The target is the bacterial thiamine biosynthesis protein ThiS: MQVKLRNPKREIEMRGGKTVNRLLDDLELVRESHLVICNGTLVPGDAKLGDDDVIEIRPVISGG

The starting antibody Fv, numbered sequentially along each chain, was: VH: QVQLVQSGAEVKKPGASVKVSCKASGYKSLFYHIHWVRQAPGQGLEWMGRILIENGIAKYAPRLQDRVTMTRDTSTSTVYMELSSLRSEDTAVYYCARSDILDGIPEPVWGQGTTVTVSS VL: DVVMTQSPLSLPVTLGQPASISCKSSQSLLHSDGDTYLNWFQQRPGQSPRRLIYKASNRDSGVPDRFSGSGSGTDFTLKISRVEAEDVGVYYCMQDLSSEPTFGQGTRLEIK

Backbone model:
């Protein structure tokens, strides 16, 4: 899966098969302060992510 | 070839601090954790915490969070674990272990261990 | 936290015979993603730990097929189909479902 991050902007290639919550935990990102968009759609923390997915992780409060 | 090399043995008095280093070699990415796990003599394994190298953010075992600090230096590929207010119960072998987050099921890599002895 | 309980704590075995180690968790290790977050580690005398099994039943690369993991929910088993001299050491189960990984007490495997 391709994972797009902010602050700073970077893109990562990684294996799928983990949930949104596991991905955030692995990246040491606080769940309550991030939105996860899978293939253009907001997804919940328990959504399972696949190898071909395009993931965007955005802070909830931008500008900070 | 990926390797973790830890600093040498330490002898400390109660109330002192110890700082153990773990130098990583052979990495191409910063997207990995270094975990710290300790083992008191004749005892089992105890997870102490982890640090993500990419951002330097650490997570600690609740029992140890008041006394443990983990830091990293990306320029030297080195992670440090500092344990303060040492007690005799902190006498243990301290291991660092790497886990990658990019590969689905990476094999963990372990350091050789560092013996810390706390005695009065 | 999640308490991991192993039995037996000491396991003397005759070479070439099977060995079985039990691990019980204080809560289910089944995640909502469908995976069970239970691992088995081996520590040979004087060595660092080595992971054998992840996600309850998957062998790591280079782990002999005489090692197998099974179980679900709260009850797990590591089996060695035919014990070899190199299998001497301490075996730990570990959960990584929660934010704080925890280990079992260890099972010391010895050759009779």
């Amino acid at each position: 899966m391709q994972v797009k991050l902010r602050n700073p902007k970077r893109e990562i290639e990684m294996r799928g098969g983990k949930t949104v919550n596991r991905l955030l935990d692995d990246l040491e990102l606080v769940r309550e302060s991030h939105l996860v968009i899978c293939n253009g759609t907001l997804v919940p923390g328990d959504a399972k992510l696949g190898d071909d997915d395009v993931i965007e992780i955005r802070p909830v409060i931008s500008g900070g | 070839q990926v390797q973790l090399v830890q600093s040498g043995a330490e002898v400390k008095k109660p109330g002192a601090s110890v700082k153990v280093s773990c130098k990583a070699s052979g990495y191409k990415s910063l997207f990995y954790h270094i975990h710290w796990v300790r083992q008191a003599p004749g005892q089992g394994l105890e997870w102490m915490g982890r640090i993500l190298i990419e951002n330097g953010i650490a997570k600690y075992a609740p029992r140890l969070q008041d006394r443990v600090t983990m830091t990293r230096d990306t320029s030297t590929s080195t992670v440090y674990m500092e344990l303060s207010s040492l007690r005799s119960e902190d006498t243990a072998v301290y291991y660092c272990a790497r886990s990658d987050i990019l590969d689905g099921i990476p094999e963990p890599v372990w350091g050789q261990g560092t013996t810390v002895t706390v005695s009065s | 936290d999640v308490v991991m309980t192993q039995s037996p704590l000491s396991l003397p075995v005759t070479l070439g015979q099977p060995a079985s180690i039990s691990c019980k968790s204080s809560q289910s290790l089944l995640h909502s993603d469908g995976d069970t977050y239970l691992n088995w580690f081996q520590q040979r005398p004087g060595q660092s730990p080595r992971r054998l099994i992840y996600k309850a039943s998957n062998r790591d690369s280079g782990v002999p097929d005489r090692f197998s993991g099974s179980g679900s929910g709260t009850d797990f088993t590591l089996k060695i189909s035919r014990v070899e001299a190199e299998d001497v050491g301490v075996y730990y189960c570990m959960q990584d479902l929660s934010s704080e990984p925890t280990f079992g007490q260890g099972t010391r495997l010895e050759i009779k």

All structures and binding effects here came from computation, not measurement.

The first variant, VH I105S + VL D33Y, seemed favorable to predicted binding. VL D33 had rested against target T19 and K48, with a hydrogen bond from its backbone to K48. The tyrosine lay along target D46, A47 and K48 and hydrogen-bonded to the D46 backbone. VH 105 had no consistent contact either way, so the ring's broader coverage of this loop was the likelier cause, though neither swap was tested alone. Both were kept, and this became the parent.

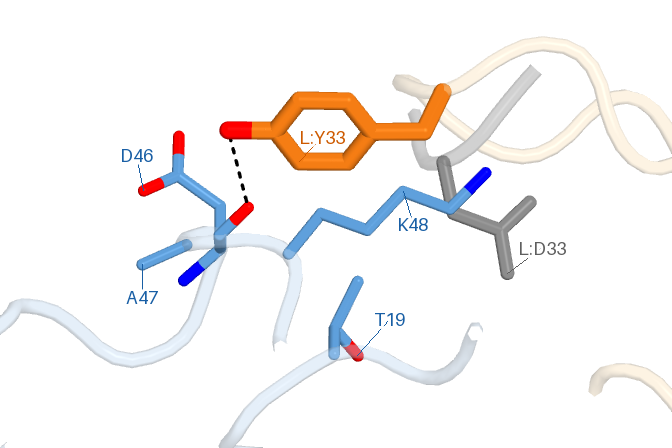
VL D33Y, with the old side chain gray, the new one orange, and target T19, D46, A47 and K48 blue. Dashes in these pictures mark polar contacts in a single prediction; only those that persist from model to model count as bonds in the text.

The model suggested that VH N55F + VL Y33D left affinity far lower than the parent's. VH N55 had hydrogen-bonded to the backbone of target L27, which a phenylalanine side chain cannot do, and the VL swap removed the ring from target D46 to K48. The variant could not be placed reliably on ThiS, so its new contacts were unknown.

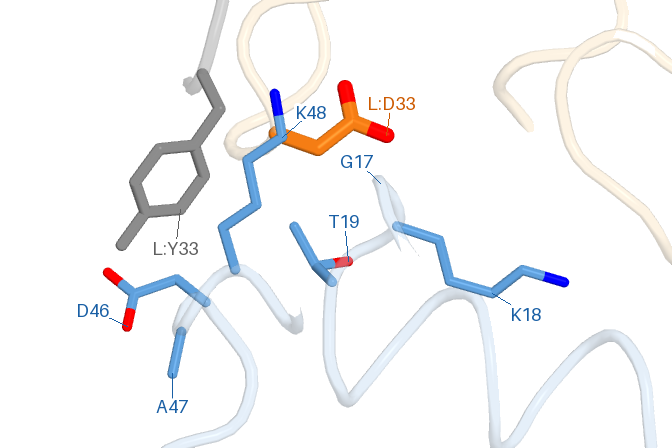
VL Y33D, overlaid on the parent's pose, near target T19, D46, A47 and K48.

Predicted binding after VH L30D + VL Y33D was weaker. VH 30 made no lasting contact before or after, while VL D33 traded the tyrosine's packing for a backbone hydrogen bond to target K48. VL D96 also lost its backbone bond to target R22. New salt bridges from VH R50 and K59 to target D25 apparently did not make up the difference.

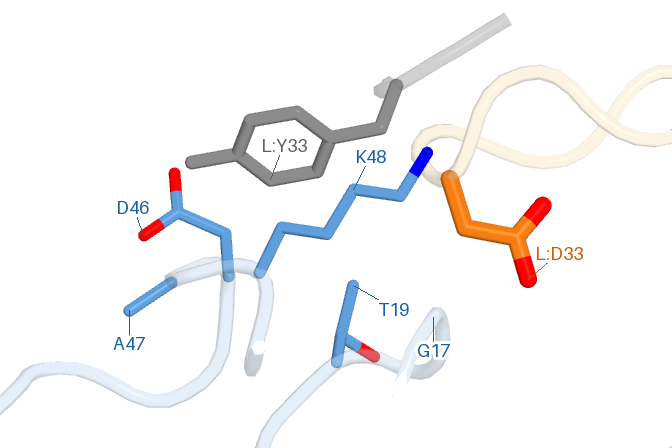
VL Y33D beside target T19, D46, A47 and K48.

With VH L102Y + VL Y33H included, the binder was expected to underperform the parent by a wide margin. The contacts did not explain this. VH Y102 kept the leucine's packing against target M14 and its backbone pairing with R15, and VL H33 preserved the tyrosine's contacts while adding target T19.

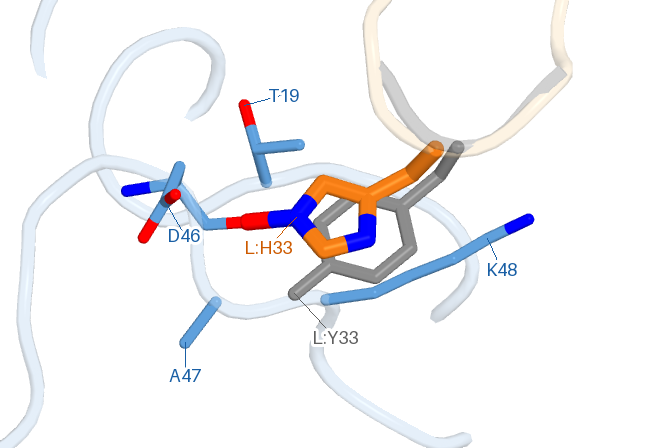
VL Y33H with target T19, D46, A47 and K48.

When VH L102N + VL D96L went in, computed binding went down. VH N102 still touched target M14 and made hydrogen bonds with R15 and K18, but it put a polar amide against a greasy methionine. VL L96 kept the backbone bond to target R22 and lost the aspartate's salt bridge. Either mismatch could have been responsible, and the parent stayed.

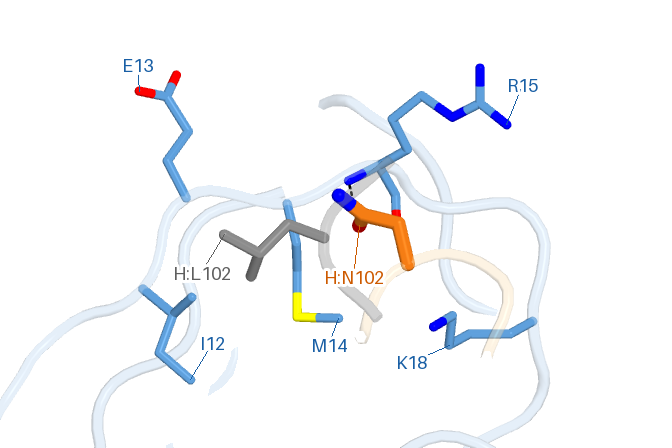
VH L102N among target I12, M14, R15 and K18.

Placed in the parent, VL H31D + VL S99T appeared to favor modelled binding. VL H31 had leaned on target T19, which the aspartate only grazed. VL S99 had lacked a regular partner, whereas threonine, with its extra methyl group, settled against target D25. Nearby, VL S32 gained a hydrogen bond to the target D46 backbone, and VL Y33 now lay against target G17, K18 and K48. The gain could have come from the threonine, the rearranged CDR-L1 contacts, or both. This became the new parent.

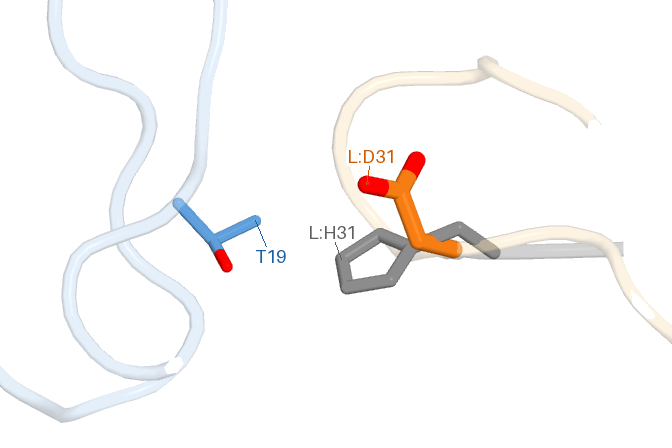
VL H31D next to target T19.

According to the model, VH L102V + VL Y33D left affinity about where it was. Valine preserved the leucine's contacts with target M14 and R15. VL D33 gave up target G17 and K18 but held K48, and both it and VL D31 formed salt bridges with target R22. These may have offset the loss of the VL S32 hydrogen bond and the VL D96 salt bridge. Neither swap was kept.

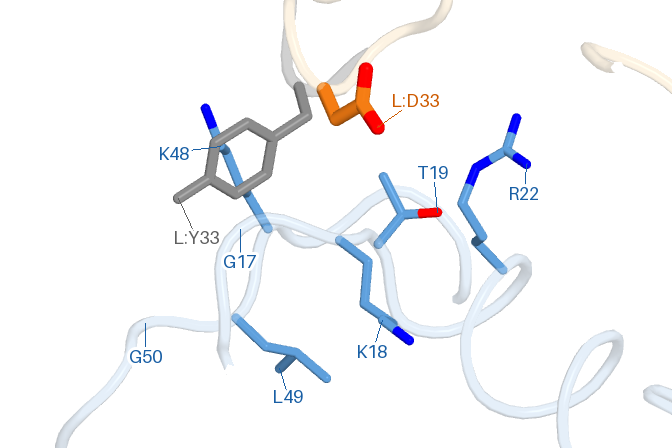
VL Y33D with target G17, K18, R22 and K48.

Binding after VH N55F + VL Y33D was computed to be weaker in this parent as well. VH F55 reached target L5 but gave up the hydrogen bond to the L27 backbone. VL D33 contacted target T19 and K48, and the VL S32 bond and VL D96 salt bridge disappeared again, this time without new bridges. Since VL Y33D had just been tolerated with another partner, suspicion fell on losing the asparagine.

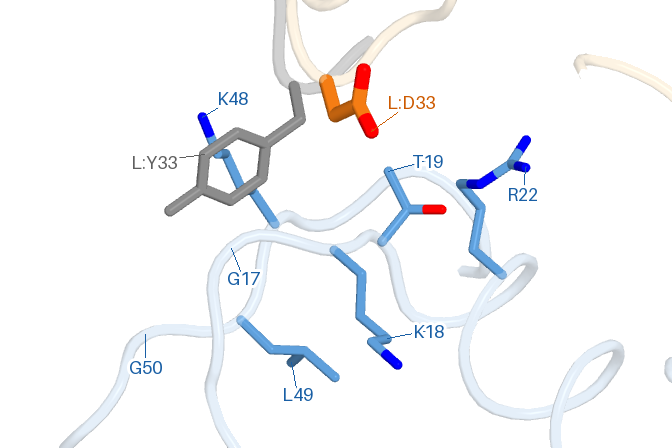
VL Y33D near target G17, K18, T19 and K48.

Carrying VH L30D + VH F31V, the binder was predicted to track the parent closely. VH 30 again had no stable contact. VH F31 had covered target I12 and L27, and valine reached only I12, which suggested that a smaller hydrophobic group was enough on this patch. The parent was unchanged.

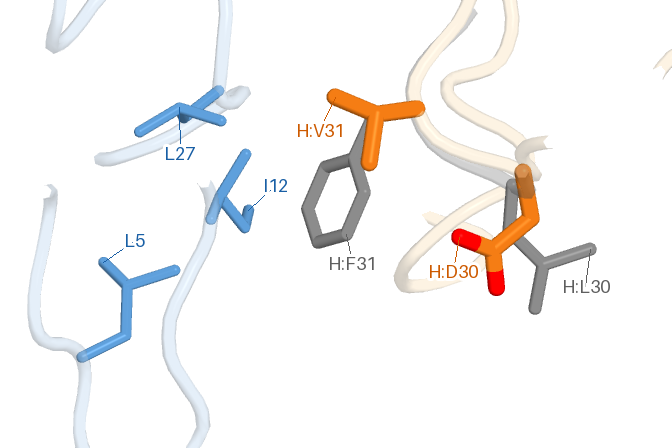
VH L30D + VH F31V with target L5, I12 and L27.

Making VH E54I + VH I101L sent predicted binding sharply down. VH I54 still touched target R10 but could not replace the glutamate's salt bridge. VH I101 had fitted against target D26 and L27, with a backbone hydrogen bond to K18, and leucine retained only D26. The two isomers branch differently, so lost shape fit may have mattered alongside lost charge.

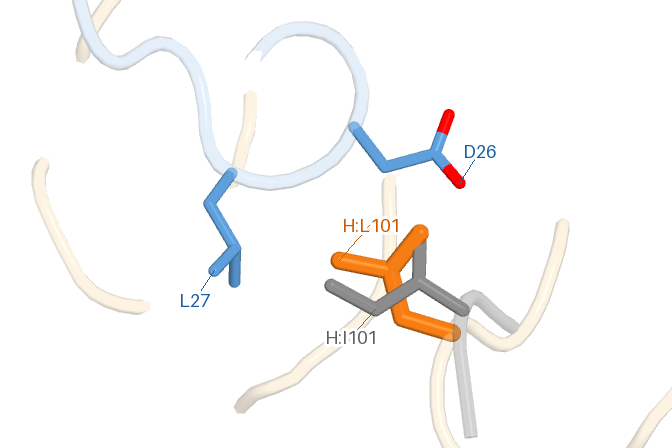
VH I101L beside target D26 and L27.

VH R50Y + VL D96Y looked strongly unfavorable to binding in the prediction. In the parent, VH R50 formed a salt bridge with target E28 and a hydrogen bond to the D25 backbone, while VL D96 paired with target R22. No dependable bound structure emerged for the variant, but replacing two complementary charges with bulky neutral rings was a plausible cause.

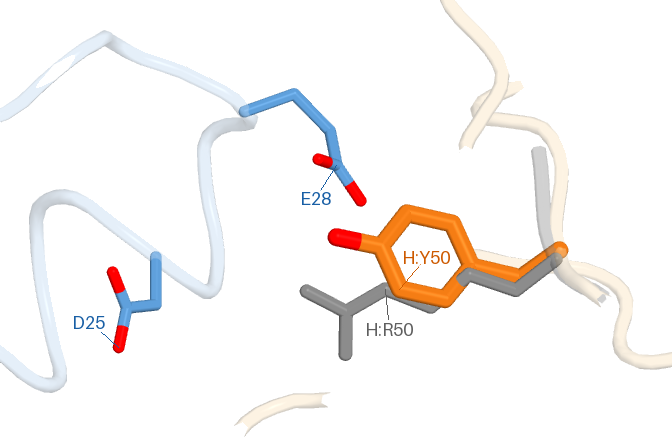
VH R50Y, superimposed on the parent's pose, with target D25 and E28.

The model put affinity after VL D35N + VL Y37E roughly where it had been. VL D35 had only brushed target G17, and asparagine hydrogen-bonded to its backbone. VL E37 replaced the tyrosine's packing against target R22 with a salt bridge. However, VL D96 lost its own bridge to that arginine, and VH I101 and VL S32 each lost a hydrogen bond. Gains and losses seemingly cancelled, and the parent stayed.

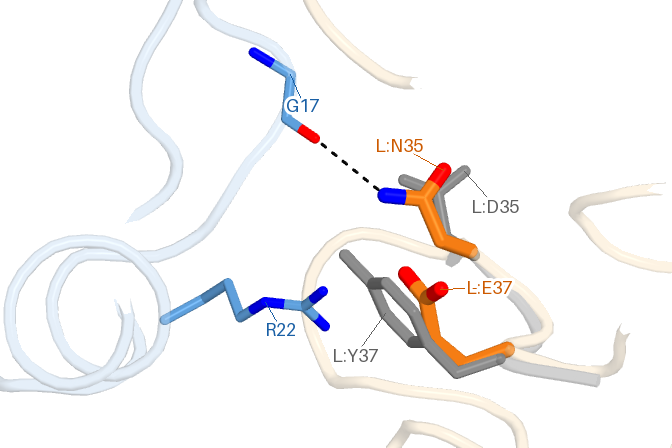
VL D35N + VL Y37E with target G17 and R22.

Modelled binding after VL S32E + VL Y33W was weaker. VL S32 had hydrogen-bonded to the backbone of target D46, whereas glutamate brought a negative charge close to that aspartate. The tryptophan took over the backbone bond and kept target K48, but left G17 and K18. Repulsion or lost packing may have outweighed a new salt bridge from VL D35 to target K48.

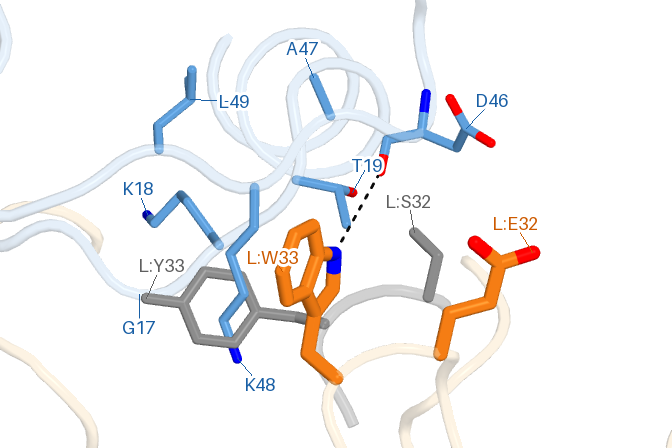
VL S32E + VL Y33W near target G17, K18, D46 and K48.

With VH L52F + VL Y33D in place, the binder was expected to stay about level with the parent. Phenylalanine sat against target L27 and E28 as leucine had, so there appeared to be room for a ring. VL D33 held only target K48, and the VL S32 bond and VL D96 salt bridge were lost. Target R22 gained a salt bridge from VL D31 and a hydrogen bond from VL Y37, perhaps in compensation. The pair was not carried forward.

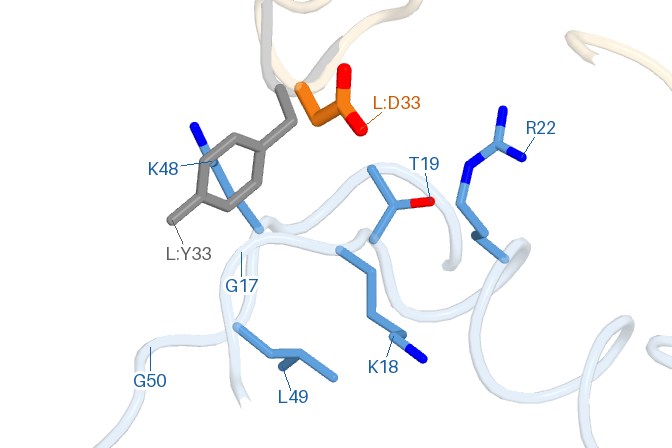
VL Y33D among target G17, K18, R22 and K48.

When VH E54Q + VL Y33T was made, computed binding essentially stayed put, as did the parent. Glutamine lost the salt bridge and hardly reached target R10, while threonine kept target K18 and K48 but not G17. The bridge therefore looked dispensable. That pointed to VH I101L, or to isoleucine itself at VH 54, for the earlier large drop.

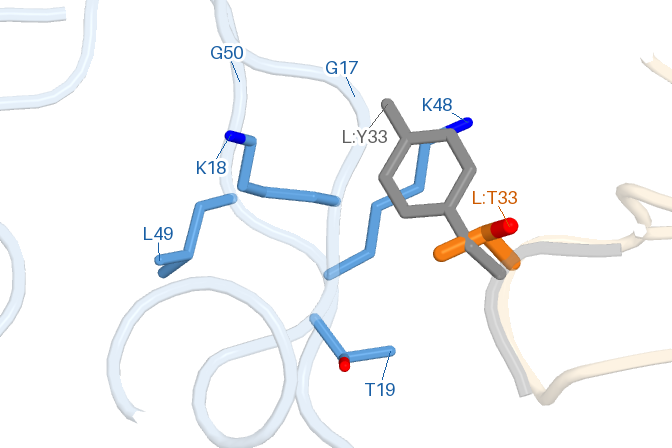
VL Y33T with target G17, K18 and K48.

VH N55Y + VL S32V seemed very unfavorable to predicted binding. The original side chains had hydrogen-bonded to the target backbone, VH N55 at L27 and VL S32 at D46. Tyrosine merely skimmed target L5 and L27, and valine scarcely met D46. Two small polar contacts had gone with little packing in return, which probably accounted for the loss.

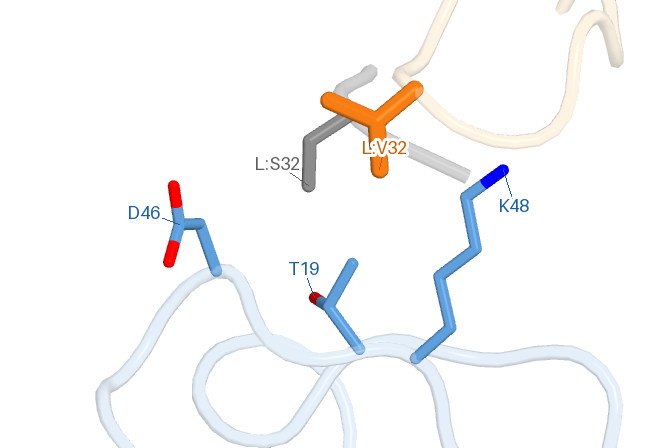
VL S32V beside target T19, D46 and K48.

The model suggested that VH F31W + VL T99K left affinity about unchanged. Tryptophan kept the phenylalanine's contacts with target I12 and L27 and added R10. Lysine gave up the threonine's contact with target D25 and sat near the likewise positive target R31, while VL L97 lost a backbone bond to target R22. These effects may have balanced or all been small, and neither swap was retained.

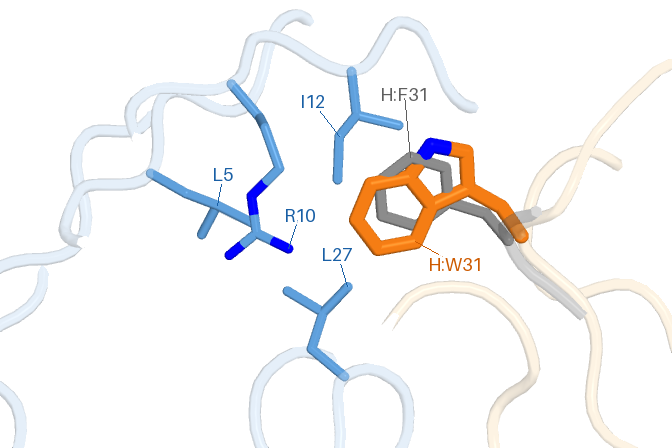
VH F31W with target L5, R10, I12 and L27.

Predicted binding after VH F31V + VH L102V was about the same. VH V31 kept target I12 but not L27, and VH V102 preserved the contacts with target M14 and R15. VH I101 also slipped off target L27, while VH E54 added packing against target R10. As in the earlier valine variants, both positions seemed to tolerate trimming, and the parent stayed.

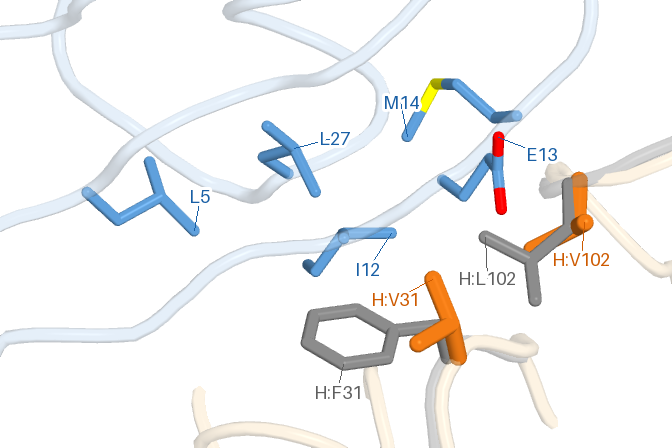
VH F31V + VH L102V near target I12, M14 and L27.

The best design overall was thus the start plus VH I105S + VL H31D + VL D33Y + VL S99T, with a confidently modelled interface and far better predicted binding than the starting Fv: VH: QVQLVQSGAEVKKPGASVKVSCKASGYKSLFYHIHWVRQAPGQGLEWMGRILIENGIAKYAPRLQDRVTMTRDTSTSTVYMELSSLRSEDTAVYYCARSDILDGSPEPVWGQGTTVTVSS VL: DVVMTQSPLSLPVTLGQPASISCKSSQSLLDSYGDTYLNWFQQRPGQSPRRLIYKASNRDSGVPDRFSGSGSGTDFTLKISRVEAEDVGVYYCMQDLSTEPTFGQGTRLEIK

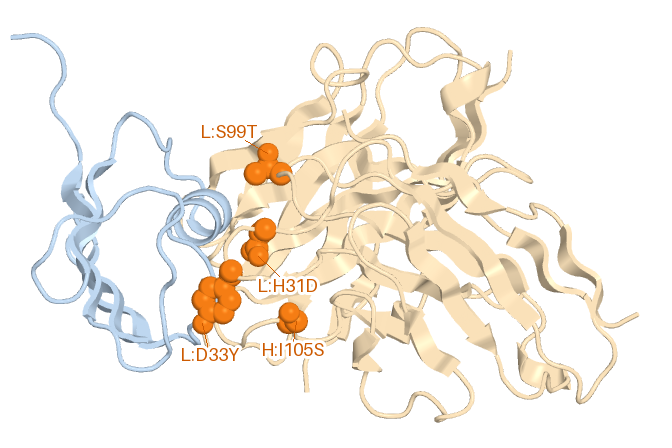
The whole final complex, with ThiS pale blue, the binder pale orange and the side chains changed from the start as orange spheres.

Taken together, the predictions favored a binder that met target R22 to E28 with complementary charges and hydrogen bonds. That meant arginine at VH 50 for target D25 and E28, an acid such as VL D96 near target R22, and a small polar asparagine at VH 55 for the target L27 backbone. VH H33 and I57 also contacted this stretch but were never varied. Hydrophobic side chains suited target I12, M14 and L27. Isoleucine was the safer choice at VH 101, whereas VH 31 accepted valine through tryptophan, VH 52 leucine or phenylalanine, and VH 102 leucine or valine.

In VL, the predictions favored serine at 32 for the target D46 backbone, aspartate at 31 together with threonine at 99, and tyrosine at 33 against target K18 and K48. That ring looked replaceable once VL D31 and T99 were present.

Because every swap came paired, the cautions remain inferences. The predictions argued against aromatics at VH 55, glutamate or valine at VL 32, tyrosine or asparagine at VH 102, the combination VH E54I + VH I101L, and stripping the charges from VH 50 and VL 96.